The binder covers a face of a DP-EP family protein where strands present hydrophobic and small polar side chains, bordered by loops carrying both positive and negative charges. Two of the binder's helices supply most of the starting contacts.

Target sequence: MSHIEVTLTVVETGSVHATQGFRKTRDEKYHYKFDPEIVNVTECNTTVRYQLVKECSQKGYTVANLYATPNTQLSEPTVGECGSYIEVTHSNTHQCLLSVLVTVNDSEKGLAQCDPQMTNDPPPGGF

Starting binder: SKREYRELRKKLAKVKGRVFDILTRKGDVDDQIIDVAGSEYKYLFEYIDSGKYSPPIIREGIKNMLELVLNFLDDEQRKEIEKIIAEI

In silico complex, binder last:
Amino acid sequence: MSHIEVTLTVVETGSVHATQGFRKTRDEKYHYKFDPEIVNVTECNTTVRYQLVKECSQKGYTVANLYATPNTQLSEPTVGECGSYIEVTHSNTHQCLLSVLVTVNDSEKGLAQCDPQMTNDPPPGGF
Amino acid sequence: SKREYRELRKKLAKVKGRVFDILTRKGDVDDQIIDVAGSEYKYLFEYIDSGKYSPPIIREGIKNMLELVLNFLDDEQRKEIEKIIAEI
Repeated sequence: MSHIEVTLTVVETGSVHATQGFRKTRDEKYHYKFDPEIVNVTECNTTVRYQLVKECSQKGYTVANLYATPNTQLSEPTVGECGSYIEVTHSNTHQCLLSVLVTVNDSEKGLAQCDPQMTNDPPPGGF
Repeated sequence: SKREYRELRKKLAKVKGRVFDILTRKGDVDDQIIDVAGSEYKYLFEYIDSGKYSPPIIREGIKNMLELVLNFLDDEQRKEIEKIIAEI
């Protein structure tokens, strides 16, 4: 069973930590960063987990949802304990450039719509 | 071929202009969703320039991004975007 973990950091704009590699939301409320920035799935039935860094969870950020298009190679998303992560299993049966959106709650103060990158490449001839 | 990717790049730029006009015209689309669309266009241009993905795969990627954005639009905006999807 293949597993890919992507760390997700969300900070308020103006935070001393919101510098290198962060993207700012257009409304200028949040900065976010995925590490790695692009996920490329190359094995069948790979679980991809988007994990909030501990500091974000401690500040009350939670992962609310994952949208993906297409979703035909993805399981239903699973939200982890206390909303600290969200994950999907990717079957990886045909090459795709997915569009993915991960929604993060900032307690009751707002939302950060975070856009990670995901692609997949099954081997020639399949598994 | 280089010609196919050049034409695909031109097509993506044209689609970007049309989509952003739709997203910004009424002022009612969440700014963060407009940012998501901008991010998706940035990566699609990079995928084209990389040469790693065939033109059909890139075309599907453009449709996938537009379909993601549809989730956040009103009925009129959705219909306009769906017309663009049909042209890709």

Every structure and binding outcome here is computed, not measured. Each trial mutates the parent, the best design so far, which stays in place unless a variant improves on it.

Trial 1 introduces E40H/Y53F/I58T/M65F. In the parent, E40 hydrogen-bonds to target S99 and Q117, the M65 backbone bonds to S99, and target L97 meets Y53 and, marginally, I58. The variant is predicted to be by far the weaker binder. It has no reliable pose, so contacts cannot identify the cause.

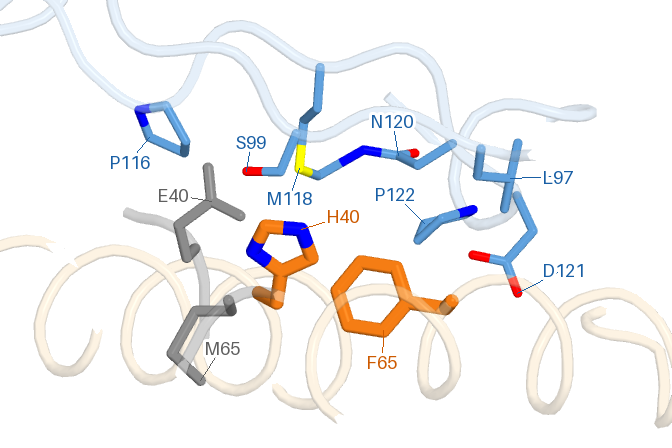
E40H and M65F near target L97, S99 and P116, with old side chains gray, new ones orange and target residues blue. Here and below, any dashes link polar atoms that lie close in one sampled model; the text goes by what most predictions agree on, which may be fewer bonds.

Trial 2, Q32I/F72H, replaces a glutamine that hydrogen-bonds to target D27 and the L111 and Q113 backbones, and a phenylalanine resting on target Y67 and L101. Predicted association is strongly disfavored relative to the parent. The binder's placement is uncertain, but isoleucine cannot make those bonds and histidine is less hydrophobic than phenylalanine, so either could contribute.

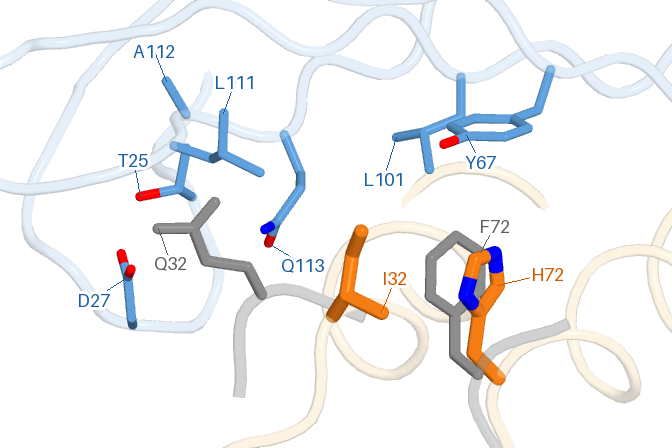
Q32I and F72H with target D27, Y67, L101 and Q113.

Trial 3 makes N64K/L68W. Binder N64 hydrogen-bonds to target T69 and the L97 backbone, while L68 lies against target Y67, T69, S99 and L101. Predicted affinity falls sharply. No dependable complex emerges, perhaps because the larger side chains crowd a closely fitted helix.

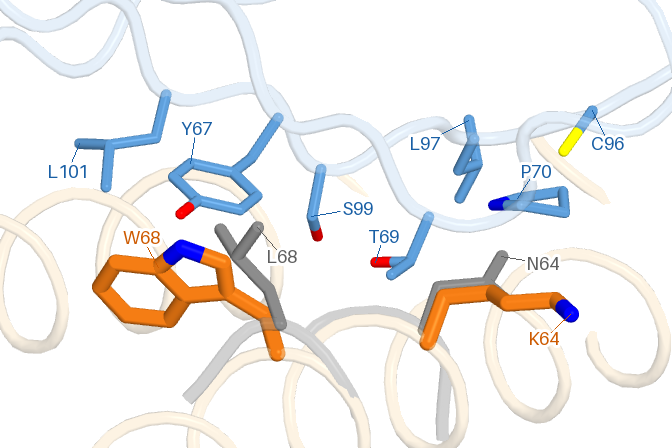
N64K and L68W, overlaid on the parent's pose, near target Y67, T69 and S99.

In trial 4, D31L/I57A/N64G/E67S, the original D31 forms a salt bridge with target R26, I57 touches target L97, and N64 and E67 meet target T69. The variant is modelled as much the weaker binder. Its pose is unresolved; the three smaller residues may give up packing, and glycine may loosen the helix.

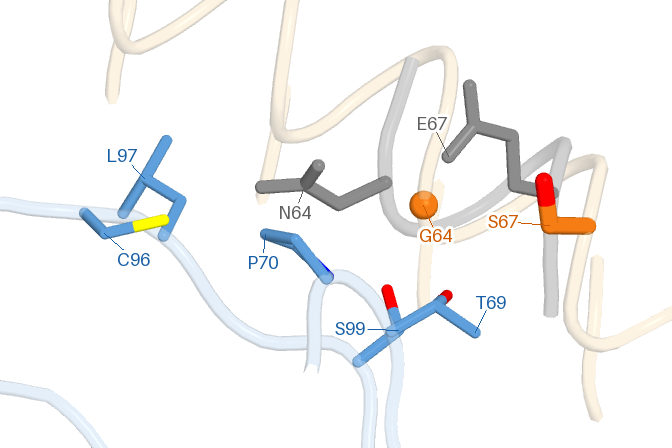
N64G and E67S beside target T69 and P70.

Trial 5 pairs Y43N/N64K. Binder Y43 hydrogen-bonds to target E37 and covers I38 and Q117, while N64 sits against target T69 and P70. Computed association is heavily disfavored, with no clear pose. Losing the ring or the N64 amide could account for this.

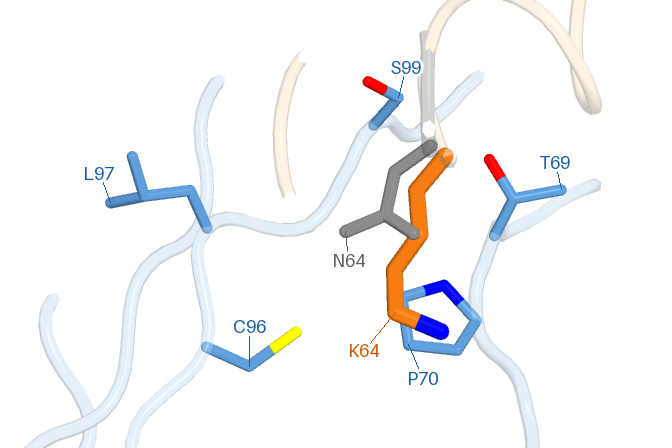
N64K, overlaid on the parent's pose, near target T69, P70 and L97.

Trial 6, I33L/Y47F, changes an isoleucine touching target Q113 and a tyrosine that lies on target L97 and T119 and hydrogen-bonds to Q117. Expected affinity drops steeply. F47 keeps the packing but lacks the hydrogen bond, and L33 trades packing on Q113 for a backbone bond. These modest changes do not readily explain so large a loss.

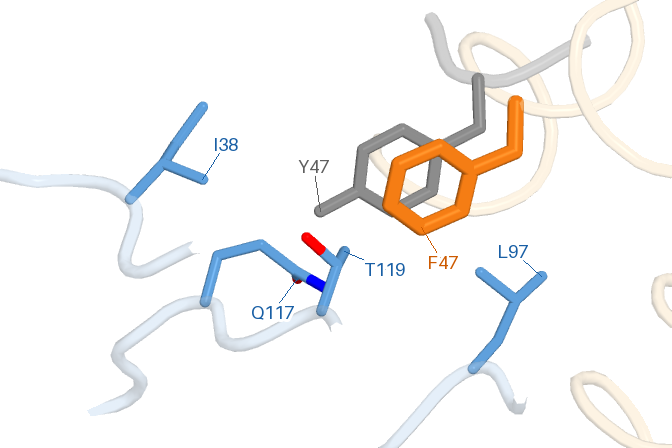
Y47F with target L97, Q117 and T119.

Trial 7 introduces S39D/E40N. Binder S39 hydrogen-bonds to target R23 and D115, and E40 lies near the like-charged D115. The variant is predicted to bind far more weakly. D39 forms a salt bridge with R23 but puts its own negative charge beside D115, while N40 keeps only the bond to target S99. Relocated repulsion and shorter reach are plausible causes.

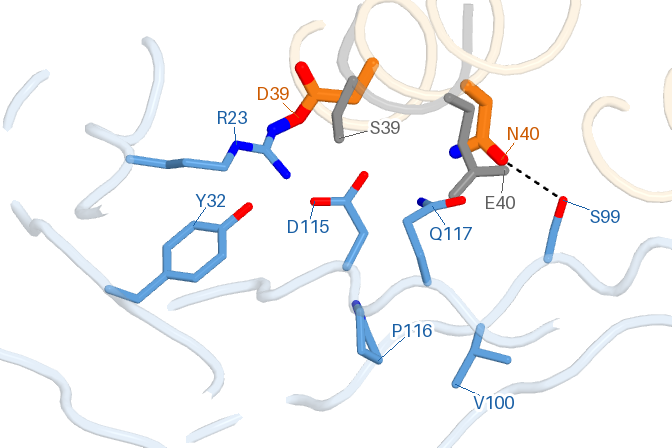
S39D and E40N with target R23, S99 and D115.

Trial 8, D35Y/E40Y/Y43H/N64F, alters residues that contact target R26, S99, E37 and T69, respectively. Modelled association is strongly disfavored. No trustworthy pose results, and three added rings may be too bulky for these polar sites.

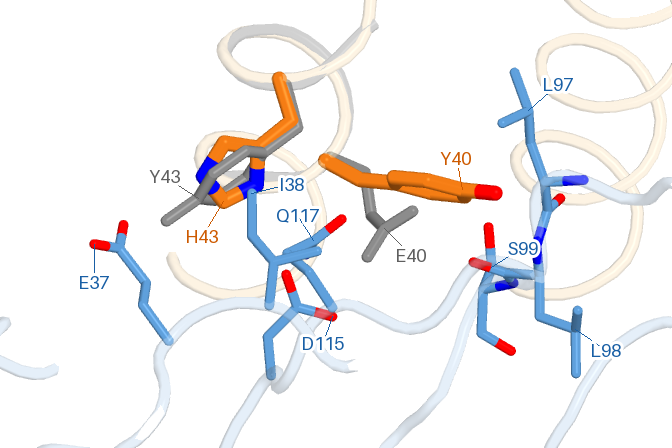
E40Y and Y43H, overlaid on the parent's pose, near target E37, S99 and D115.

Trial 9 makes D31S/I33Y/N64D/E67D. Binder D31 pairs with target R26, I33 meets target Q113, and N64 and E67 touch target T69. Predicted affinity decreases greatly. The binding geometry is uncertain, although aspartate at 64 cannot donate a side-chain hydrogen bond to the target L97 backbone, which may matter.

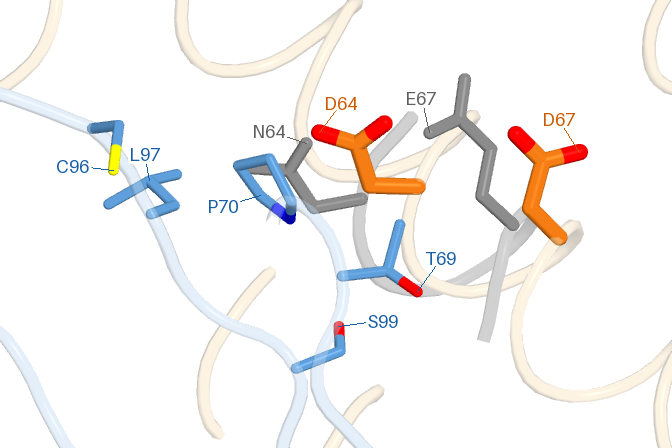
N64D and E67D near target T69, P70 and L97.

Trial 10, T24E/G38E, changes two positions with no persistent target contact, in the first and second helices. The variant is predicted to be the stronger binder and becomes the parent. Both glutamates form salt bridges with target R26, suggesting that this loop arginine rewards additional negative charge within reach. Replacing glycine may also steady the helix, but neither mutation is tested alone.

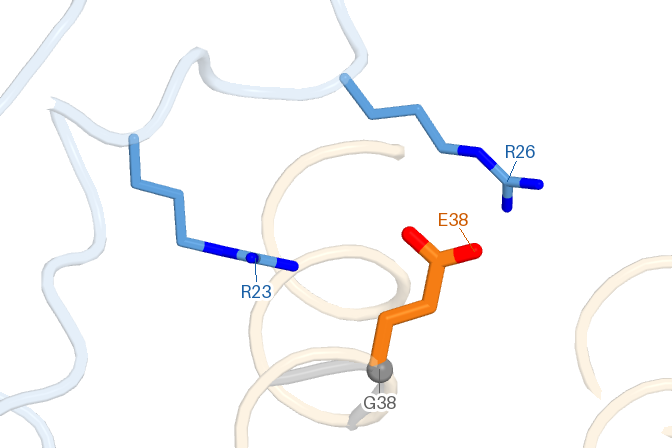
G38E with target R23 and R26.

Trial 11 introduces I34L/V36M/E40W/G61A. Binder I34 touches target R26, V36 meets target L101, Q113 and D115, E40 bonds to target S99 and Q117, and G61 grazes target L97 and S99. Computed association is heavily disfavored relative to the new parent. A61 reaches L97, but M36 retains only L101, W40 loses both hydrogen bonds, and the E24 salt bridge disappears. Added bulk may displace the second helix.

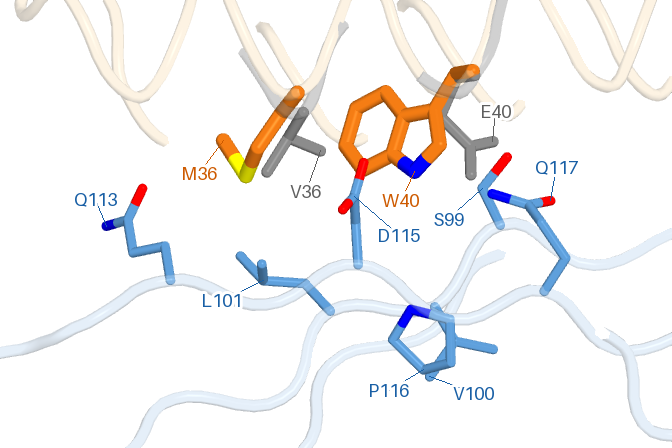
V36M and E40W with target S99, L101 and D115.

Trial 12 makes S39H/E40K/N71M/Q77V. Binder S39 hydrogen-bonds to target D115, E40 sits close to that same carboxylate, and N71 and Q77 make no lasting contact. Predicted affinity increases, and all four mutations carry forward. K40 forms a salt bridge with D115 and bonds to the target V100 backbone, H39 preserves the D115 hydrogen bond, and M71 reaches target Y67. V77 remains out of contact. Turning repulsion into attraction at D115 is a likely contributor, though its share is not isolated.

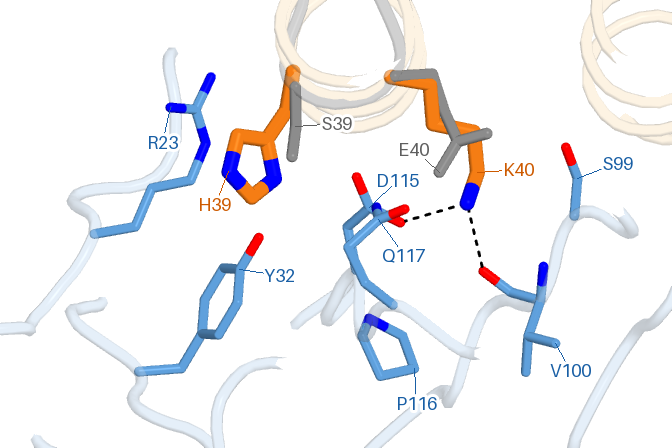
S39H and E40K with target R23, V100 and D115.

In trial 13, E67H/L68H, both original residues touch target T69, and L68 also covers target Y67, S99 and V100. The variant is modelled as the weaker binder. H68 keeps that packing and hydrogen-bonds to T69, but H67 scarcely reaches the target, and binder N64 and M65 lose their backbone bonds to T69 and S99. The histidines may shift the third helix at a cost the new bond does not repay.

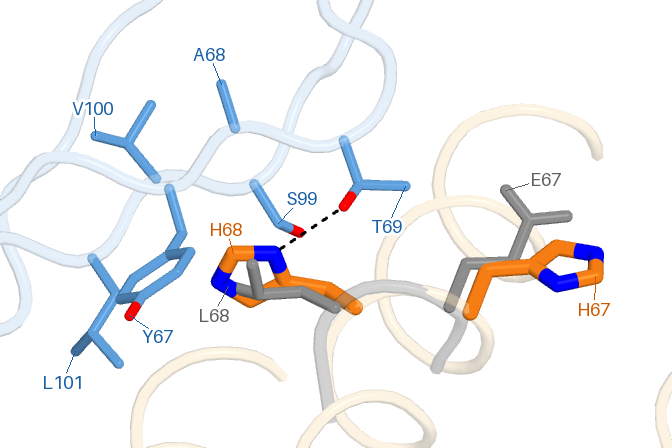
E67H and L68H with target Y67, T69 and S99.

Trial 14 introduces K2I/D31L/Y43F/Y47Q. Binder K2 has no stable contact, D31 pairs with target R26, Y43 bonds to target E37, and Y47 lies on target L97 and T119. Predicted association is about on par with the parent, which is retained. L31, F43 and Q47 all keep some packing, and K40 gains hydrogen bonds to target Q117 and the P116 backbone. The lost polar contacts appear either dispensable or offset.

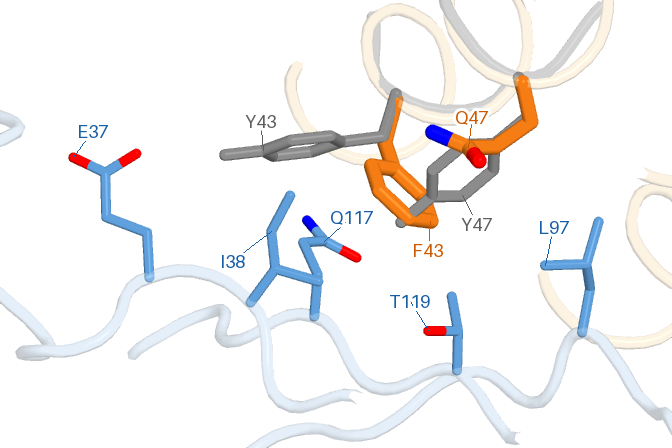
Y43F and Y47Q with target E37, I38, L97 and T119.

Trial 15, V36L/F72Y, changes two residues that share target L101, with V36 also touching target D115 and F72 target Y67. Expected affinity falls sharply. Both replacements keep their partners, but binder E24 loses its salt bridge and I33 leaves target Q113. Slightly larger side chains might shift the binder, though the local contacts offer no explanation.

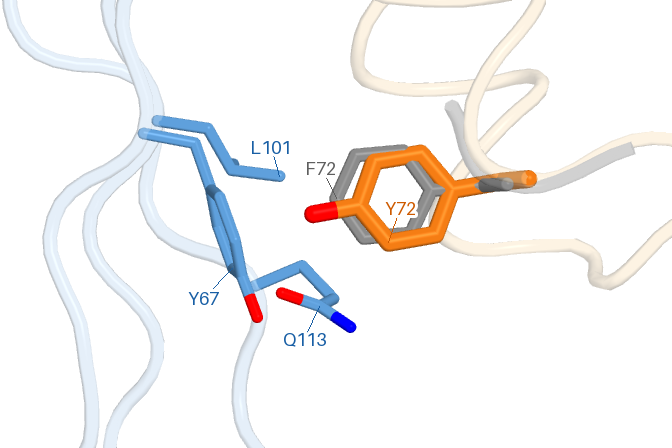
F72Y with target Y67, L101 and Q113.

Trial 16 makes Q32F/I57V/E67K/F72Y. Binder Q32 hydrogen-bonds to target D27, L111 and Q113, while the others touch target L97, T69 and Y67, respectively. The variant is predicted to be much the weaker binder. V57 still meets L97, but F32 retains only packing on Q113, K67 hardly reaches T69, and Y72 leaves Y67. Binder E24 and D31 also lose their salt bridges to target R26, so removing the glutamine's bonds may loosen the hold on that loop.

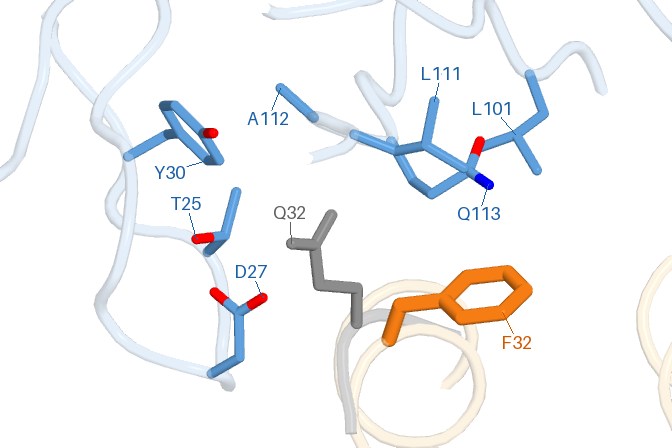
Q32F with target T25, D27, L111 and Q113.

The best design overall comes from trial 12 and carries T24E/G38E/S39H/E40K/N71M/Q77V. Its interface is modelled with confidence, and it is predicted to bind more strongly than the starting design.

Final binder: SKREYRELRKKLAKVKGRVFDILERKGDVDDQIIDVAEHKYKYLFEYIDSGKYSPPIIREGIKNMLELVLMFLDDEVRKEIEKIIAEI

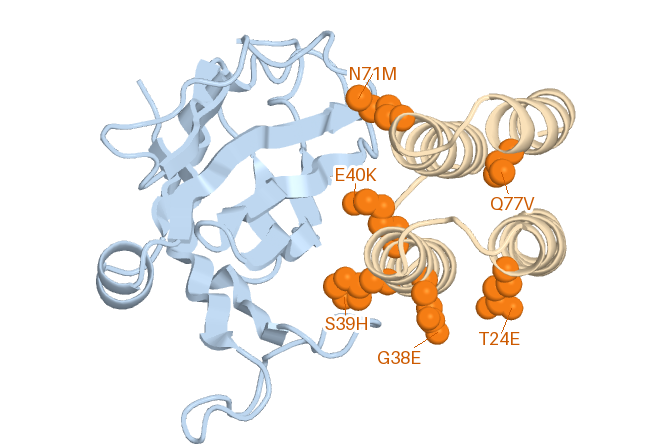
The final complex, with the target pale blue, the binder pale orange and side chains that differ from the start as orange spheres.

The predictions favor a binder that complements the target's charged loops: glutamates at binder positions 24 and 38 for target R26, and lysine at 40 beside a hydrogen-bonding residue at 39 for target D115. They also favor keeping the amides of binder Q32 and N64, which bond to the target backbone. On the hydrophobic surface, binder V36, L68, M71 and F72 cover the area around target Y67 and L101, while Y47, Y53 and I57 cover target L97. Binder positions 31, 43 and 47 tolerate at least one combined change.

Variants with aromatic residues at binder positions 40 or 68, larger residues at 36, more polar rings at 72, an acid at 39, or replacements for Q32 or N64 are all predicted to bind more weakly. Because every trial combines mutations, these are patterns to avoid rather than established effects of single residues.